Interviewer: The target is a DUF6756 family protein from a Pelagibius species: MNTDLLANLRATVETLPAVKELESAKAQALVDNIAQKYVRDRGCIWWWENLAVAARTIDYGDSGAFGTIVKLTGPNPVVSLIVSDDEPEPWPVFKGPLSDVLHVVGEQWFFEYLLVDETENWCIFDTHHNRLVIAGDL

The starting binder is a nanobody: DVQLVESGGGVVQPGGSLRLSCVASGYTISANIVGWYRQAPGKEREKVAHIIGYVFIFYADSAKGRFTISRDESKNTVYLQMNSLRPEDTAAYYCRARDNSRGRDYWGQGTLVTVSS

Predicted structure:
């Protein structure tokens, strides 16, 4: 795990009371559920290259990722931020309103992550290729 | 050749208003986070107001209810309307456009706001 990234994420989250870091067991349970539902080969570094379901890809160009994410999700849902960042599991998970979660992400240098809706019906991967990979009902 | 240029600063009495503008050149203001910071003498730079993902607006507690951030994409401009100004609002105000997805983090040179009687 990139320790500078995690420290900066946690520092930003402390300023946003609506965002919580999940306990390790709950984070692992969420990640397990997403892997079981969406991923063909969980052992790979980039899950978005190994999806077991059909996926959409959107290049977000000069618009930046956040505007595209907001257009996809609609008004401010509660989401889980999974901090994968080209690292093997386990991954930290933060949960909160999309507005606050994007604030957390935007204060960092780029890292790979995925967003999952509260009911686990979709996920969005923000990839190092400046494109989003979307799986599920979105 | 990307530049962010702030304007609209000046000297104003307590209770007064100012409107700050930030015009981008050589770059379309479409960053993930666009907004305003300020720095008073001897203090650390602090967030004032931001627009995240076009639609989500954040205000620092010190600005809430008095300041309004907005953007005009056709003019490539971000605004900060500051009402009910107080002496503690005295600072240099900086525009920032950040797109961490593309490694872009631009700051303006600042515009001075002085609130005094």
């Amino acid at each position: 795990m990139n320790t500078d990234l995690l420290a900066n994420l946690r520092a930003t989250v402390e300023t946003l009371p609506a965002v919580k870091e999940l306990e390790s067991a709950k984070a692992q349970a969420l990640v397990d559920n997403i892997a079981q539902k969406y991923v063909r080969d969980r052992g790979c570094i980039w899950w978005w290259e190994n999806l077991a379901v059909a996926a959409r890809t959107i290049d977000y160009g000069d618009s930046g990722a956040f505007g595209t994410i907001v257009k996809l999700t609609g008004p401010n849902p509660v989401v889980s931020l999974i901090v994968s960042d080209d690292e093997p599991e386990p991954w930290p998970v933060f949960k909160g309103p999309l507005s606050d979660v994007l604030h957390v992400v935007g204060e960092q240098w780029f890292f790979e992550y995925l967003l999952v809706d509260e009911t686990e019906n979709w996920c969005i991967f923000d990839t190092h290729h400046n494109r989003l990979v979307i799986a599920g009902d979105l | 050749d990307v530049q962010l240029v702030e304007s609209g600063g000046g000297v104003v009495q307590p209770g007064g208003s100012l409107r700050l503008s930030c015009v981008a050149s050589g770059y379309t203001i479409s960053a993930n986070i666009v907004g305003w910071y300020r720095q008073a003498p001897g203090k650390e730079r602090e967030k004032v107001a931001h627009i995240i993902g076009y639609v989500f607006i954040f205000y620092a507690d010190s600005a809430k209810g008095r300041f309004t951030i907005s953007r005009d994409e056709s003019k490539n401009t971000v605004y900060l309307q500051m009402n009910s100004l107080r002496p503690e609002d005295t600072a240099a105000y900086y525009c920032r456009a950040r797109d961490n997805s593309r490694g872009r983090d631009y700051w303006g040179q600042g515009t001075l706001v002085t609130v005094s009687s």

Where do they meet?

Designer: Mainly along the target's helices. Binder CDR1 lies by target D62, A65 and F66, while CDR2 sets hydrophobic side chains against target V70, L98, L102 and H103. CDR3 reaches the target's loops around Y60 and Q108, and the binder's framework K47 pairs with target E107.

Numbering is sequential along each chain, with no antibody scheme. All structures and effects on binding here are computed rather than measured.

Interviewer: Should N32D be considered a downgrade from the start?

Designer: No, a predicted upgrade, and it becomes the baseline. In CDR1, aspartate keeps asparagine's hydrogen bonds to the backbone of target A65 and F66. A carboxylate may accept those bonds more strongly, though contacts also shift elsewhere.

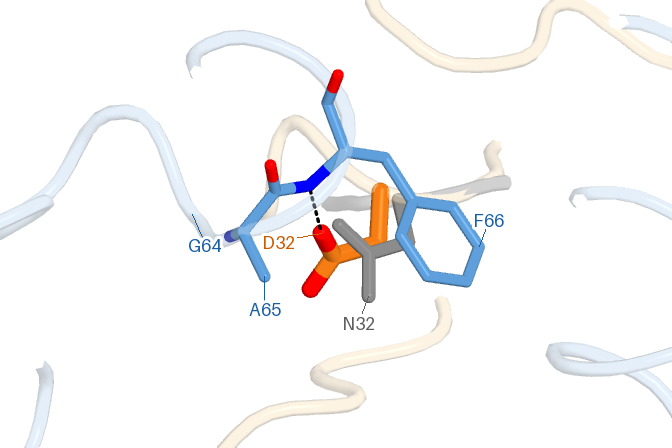
N32D beside target G64, A65 and F66, with the old side chain gray, the new one orange and target residues blue. In every panel, a dashed line is a polar contact in that particular model; only those that persist from model to model count as bonds in the text.

Interviewer: Is Y54G+R98Y worth synthesizing for tighter binding?

Designer: No, it is predicted to bind worse. In CDR2, glycine gives up the tyrosine's contact with target G67. In CDR3, position 98 trades a hydrogen bond to the target's Q108 backbone for ring contacts with its F66 and G106. Neither change can be blamed alone.

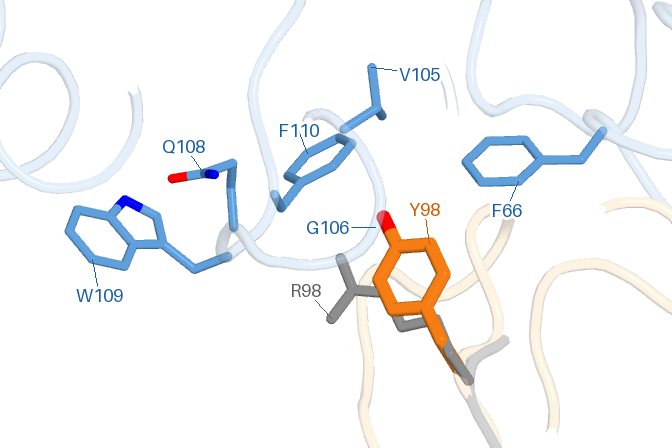
R98Y near target F66, G106 and Q108.

Interviewer: How would you classify the effect of F56M+S101H on binding?

Designer: Sharply decreased, in the prediction. In the baseline, binder F56 nestles among target V70, N76, L98 and S99, and binder S101 rests against target Y60. The new design cannot be placed reliably, so a missing ring in CDR2 or crowding in CDR3 are only guesses.

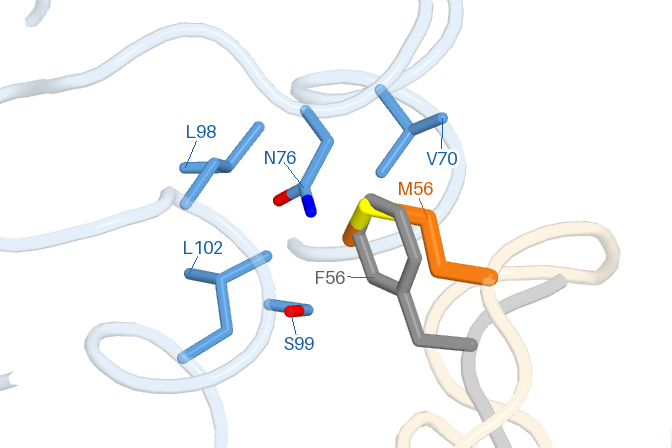
F56M with target V70, N76, L98 and S99.

Interviewer: Is I29F+R98F a downgrade from the baseline?

Designer: Yes, a predicted downgrade. Position 29 in CDR1 goes from no stable contact to grazing target D62. Binder F98 lies against target Q108 and W109 but cannot make arginine's hydrogen bond. Binder Y37 and R96 also lose polar links to target E107, which may outweigh the gains.

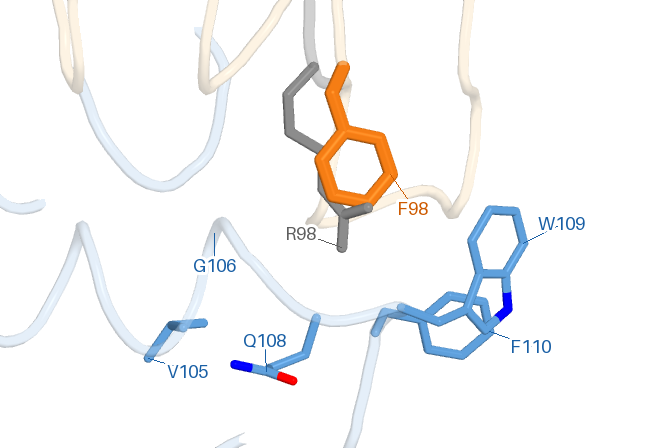
R98F beside target Q108 and W109.

Interviewer: Would G53R be worth making?

Designer: No, it is expected to bind far worse. This CDR2 glycine sits just within reach of target F66, G67 and V70. Arginine probably has no room there, although no trustworthy pose emerges to confirm that.

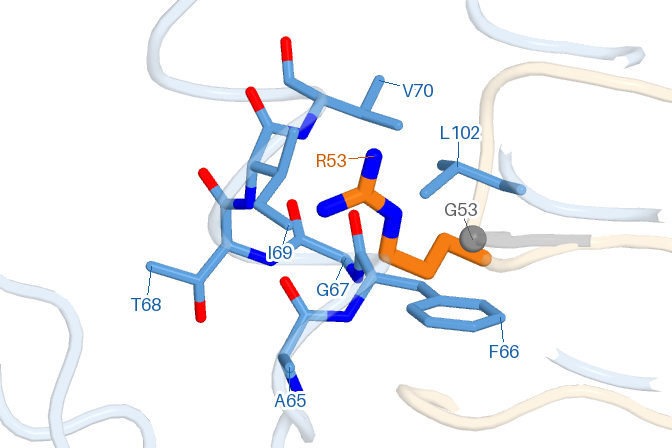
G53R laid onto the baseline's pose, near target F66, G67 and V70.

Interviewer: Does Y54G+S101G increase binding, decrease it or leave it unchanged?

Designer: Predicted binding is about unchanged, so the baseline stays. Binder position 54 again lets go of target G67, and position 101 goes from resting on target Y60 to skimming it and target F110 and N130. Neither side chain seems essential in this combination.

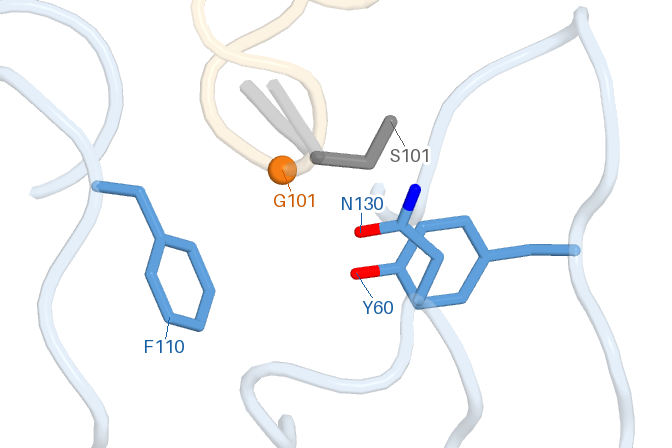
S101G near target Y60, F110 and N130.

Interviewer: Should we count R98Y+N100R as a downgrade?

Designer: No, a computed upgrade, and both changes join N32D in the baseline. Binder Y98 exchanges the backbone bond to target Q108 for contacts with target F66, G106 and F110. Binder N100 simply leans on target F66, whereas arginine stretches along the target's A65, F66 and F110, hydrogen-bonds to its F111 backbone and forms a salt bridge with its D126. A long chain with a positive tip seems suited to aromatic surface beside an acid, but this design does not separate the two changes.

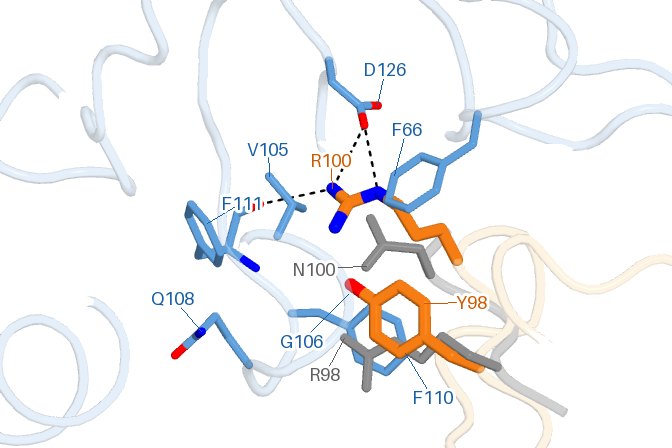
R98Y+N100R among target F66, G106, F110, F111 and D126.

Interviewer: If I want tighter binding, should I synthesize G103D?

Designer: No, modelled binding is weaker. This CDR3 glycine only brushes target F110. Aspartate presses against that ring, while binder Y98 loses it and binder R100 loses target F66. A charge beside an aromatic face may be displacing better partners.

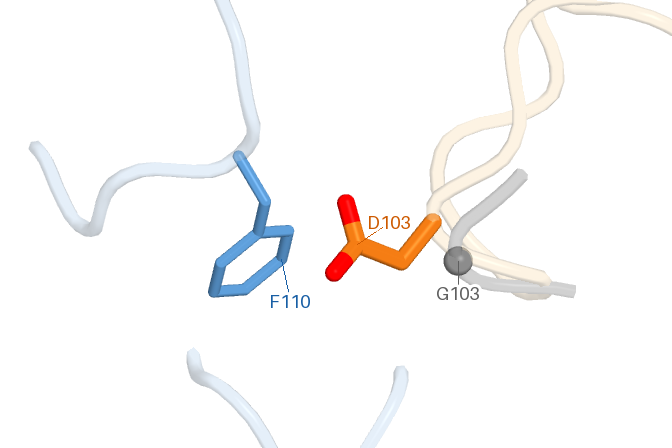
G103D beside target F110.

Interviewer: How do you classify S30D+I52V?

Designer: Predicted binding is greatly decreased. Position 30 in CDR1 loses its faint contact with target D62, possibly through charge repulsion. In CDR2, valine keeps isoleucine's contacts with target L102 and H103 and adds target F66, but binder I33 and K47 come away from that histidine. Either change could be responsible.

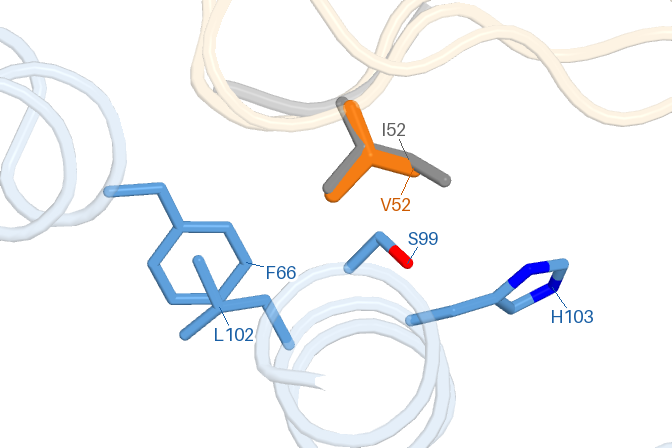
I52V near target F66, L102 and H103.

Interviewer: Is R100Q a step down from the baseline?

Designer: Yes, a predicted step down. Glutamine settles against target V105, giving up the target's aromatic rings, its F111 backbone and the salt bridge to its D126. This suggests that arginine's reach and charge matter in their own right.

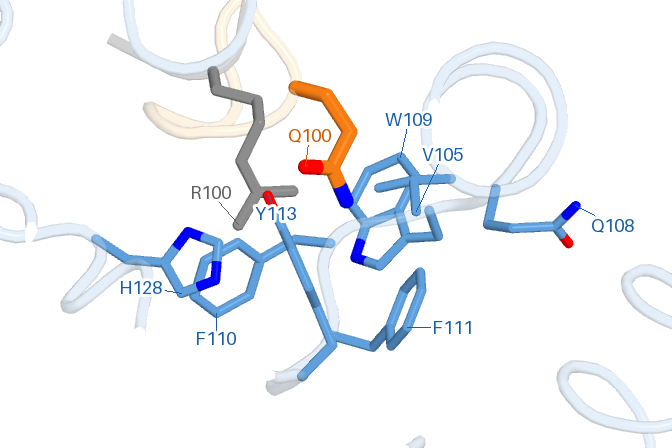
R100Q with target V105, F110 and F111.

Interviewer: Does D99Y merit synthesis?

Designer: Probably not; computed binding looks unchanged, and the baseline stays. This CDR3 position swaps a glancing contact with target F110 for equally light ones with target D62 and S63, so it appears peripheral.

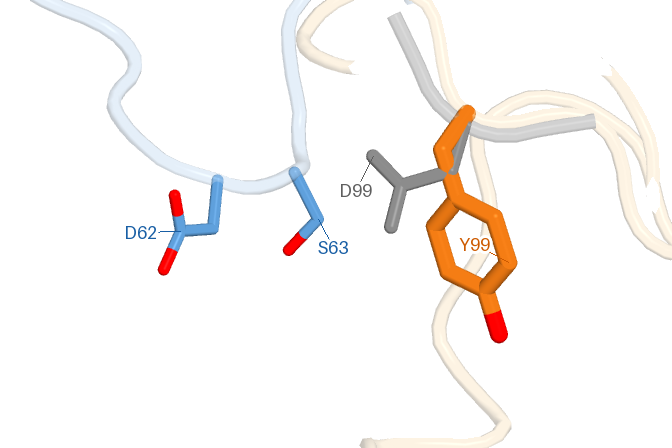
D99Y near target D62 and S63.

Interviewer: Which way, if any, does Y98F+G103N move binding?

Designer: Down, by prediction. Without its hydroxyl, binder residue 98 keeps target G106 but loses target F66 and F110. Binder N103 moves against that F110, as aspartate does. The missing hydroxyl, the replaced glycine or both could account for it.

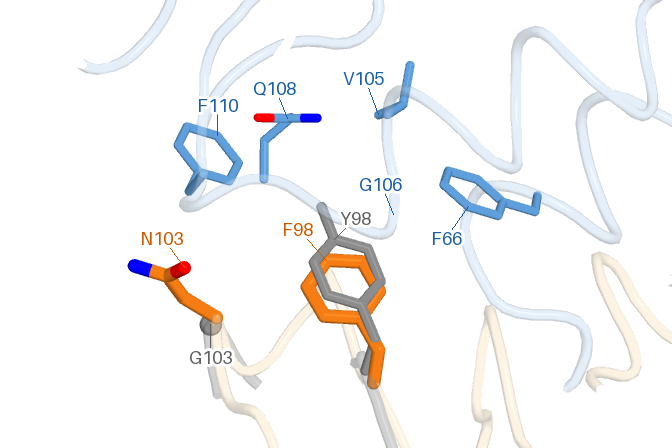
Y98F+G103N beside target F66, G106 and F110.

Interviewer: Is I52V alone a downgrade?

Designer: Yes, a large predicted one, so the earlier pair's drop does not require S30D. Valine keeps target L102 and gains target F66, but here loses target H103. In both valine designs, binder I33 and K47 leave that histidine, and K47 loses its hydrogen bond to target T15. Isoleucine's extra carbon may help seat this region, though the contacts do not fully explain so large a loss.

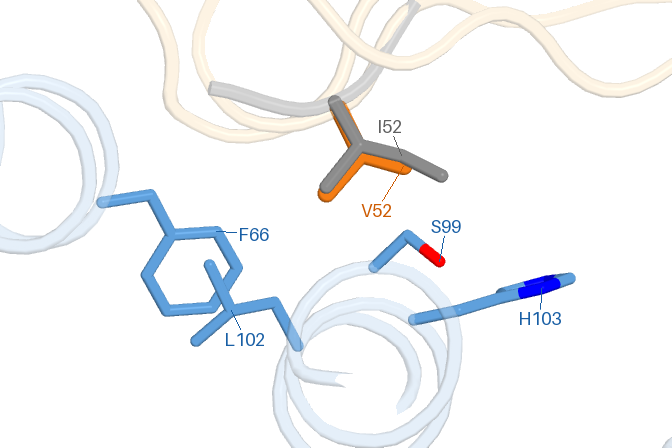
I52V with target F66, S99, L102 and H103.

Interviewer: Is D105E worth making for tighter binding?

Designer: No, weaker binding is expected. This CDR3 aspartate grazes target F110, while the longer glutamate finds no lasting partner. Binder I33, K47 and H50 lose contact with target H103, so the effect may be indirect.

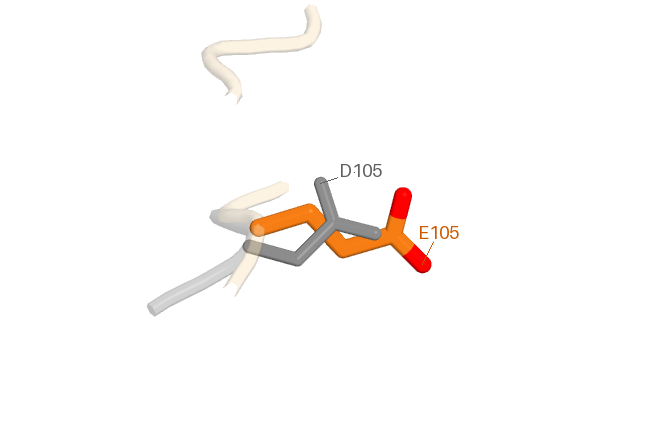
D105E, with no target residue close enough to be drawn.

Interviewer: And R100Q+G103N: increased, decreased or unchanged?

Designer: Decreased, as modelled. Binder Q100 meets target V105 and hydrogen-bonds to the target's W109 backbone, and binder N103 engages target F110 more closely than glycine does. These apparently fail to replace arginine's aromatic contacts and salt bridge.

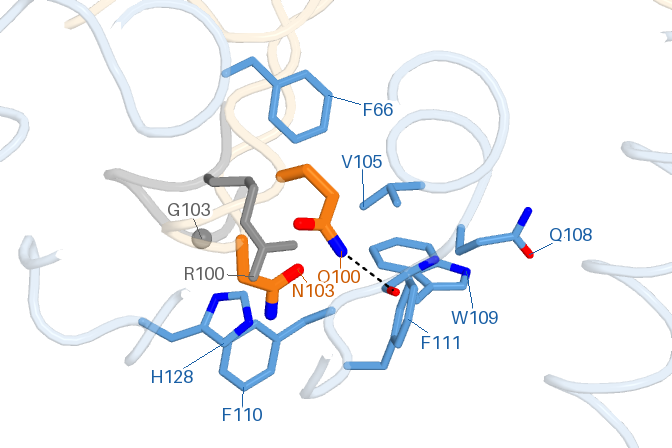
R100Q+G103N near target V105, W109 and F110.

Interviewer: Which design comes out best overall?

Designer: N32D+R98Y+N100R: DVQLVESGGGVVQPGGSLRLSCVASGYTISADIVGWYRQAPGKEREKVAHIIGYVFIFYADSAKGRFTISRDESKNTVYLQMNSLRPEDTAAYYCRAYDRSRGRDYWGQGTLVTVSS

It is predicted to bind far better than the start, with moderate confidence in the modelled interface.

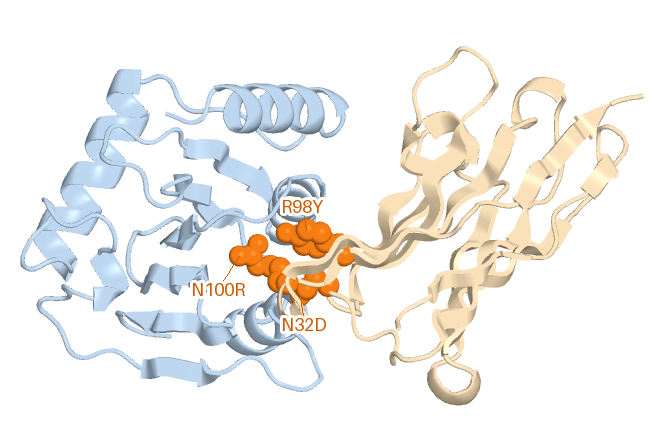
The final complex, with the target pale blue, the binder pale orange and the side chains changed by N32D+R98Y+N100R as orange spheres.

Interviewer: What does this target want from a binder?

Designer: The predictions favor aspartate at binder position 32, accepting hydrogen bonds from the target's A65 and F66 backbone. In CDR3 they favor tyrosine at 98 together with arginine at 100, covering target F66 and F110 and reaching target D126. Along the helices, they favor keeping the binder's hydrophobic I52, the tiny G53 and probably the aromatic F56. Binder Y37, K47, H50 and R96 add polar contacts around target H103 and E107.

Binder position 99 tolerates tyrosine, and 54 and 101 tolerate glycine together, without predicted gain. The predictions argue against shortening binder residue 52, putting bulk at 53, trading the arginine at 100 for glutamine, lengthening the acid at 105, or replacing the glycine at 103 with aspartate and perhaps asparagine.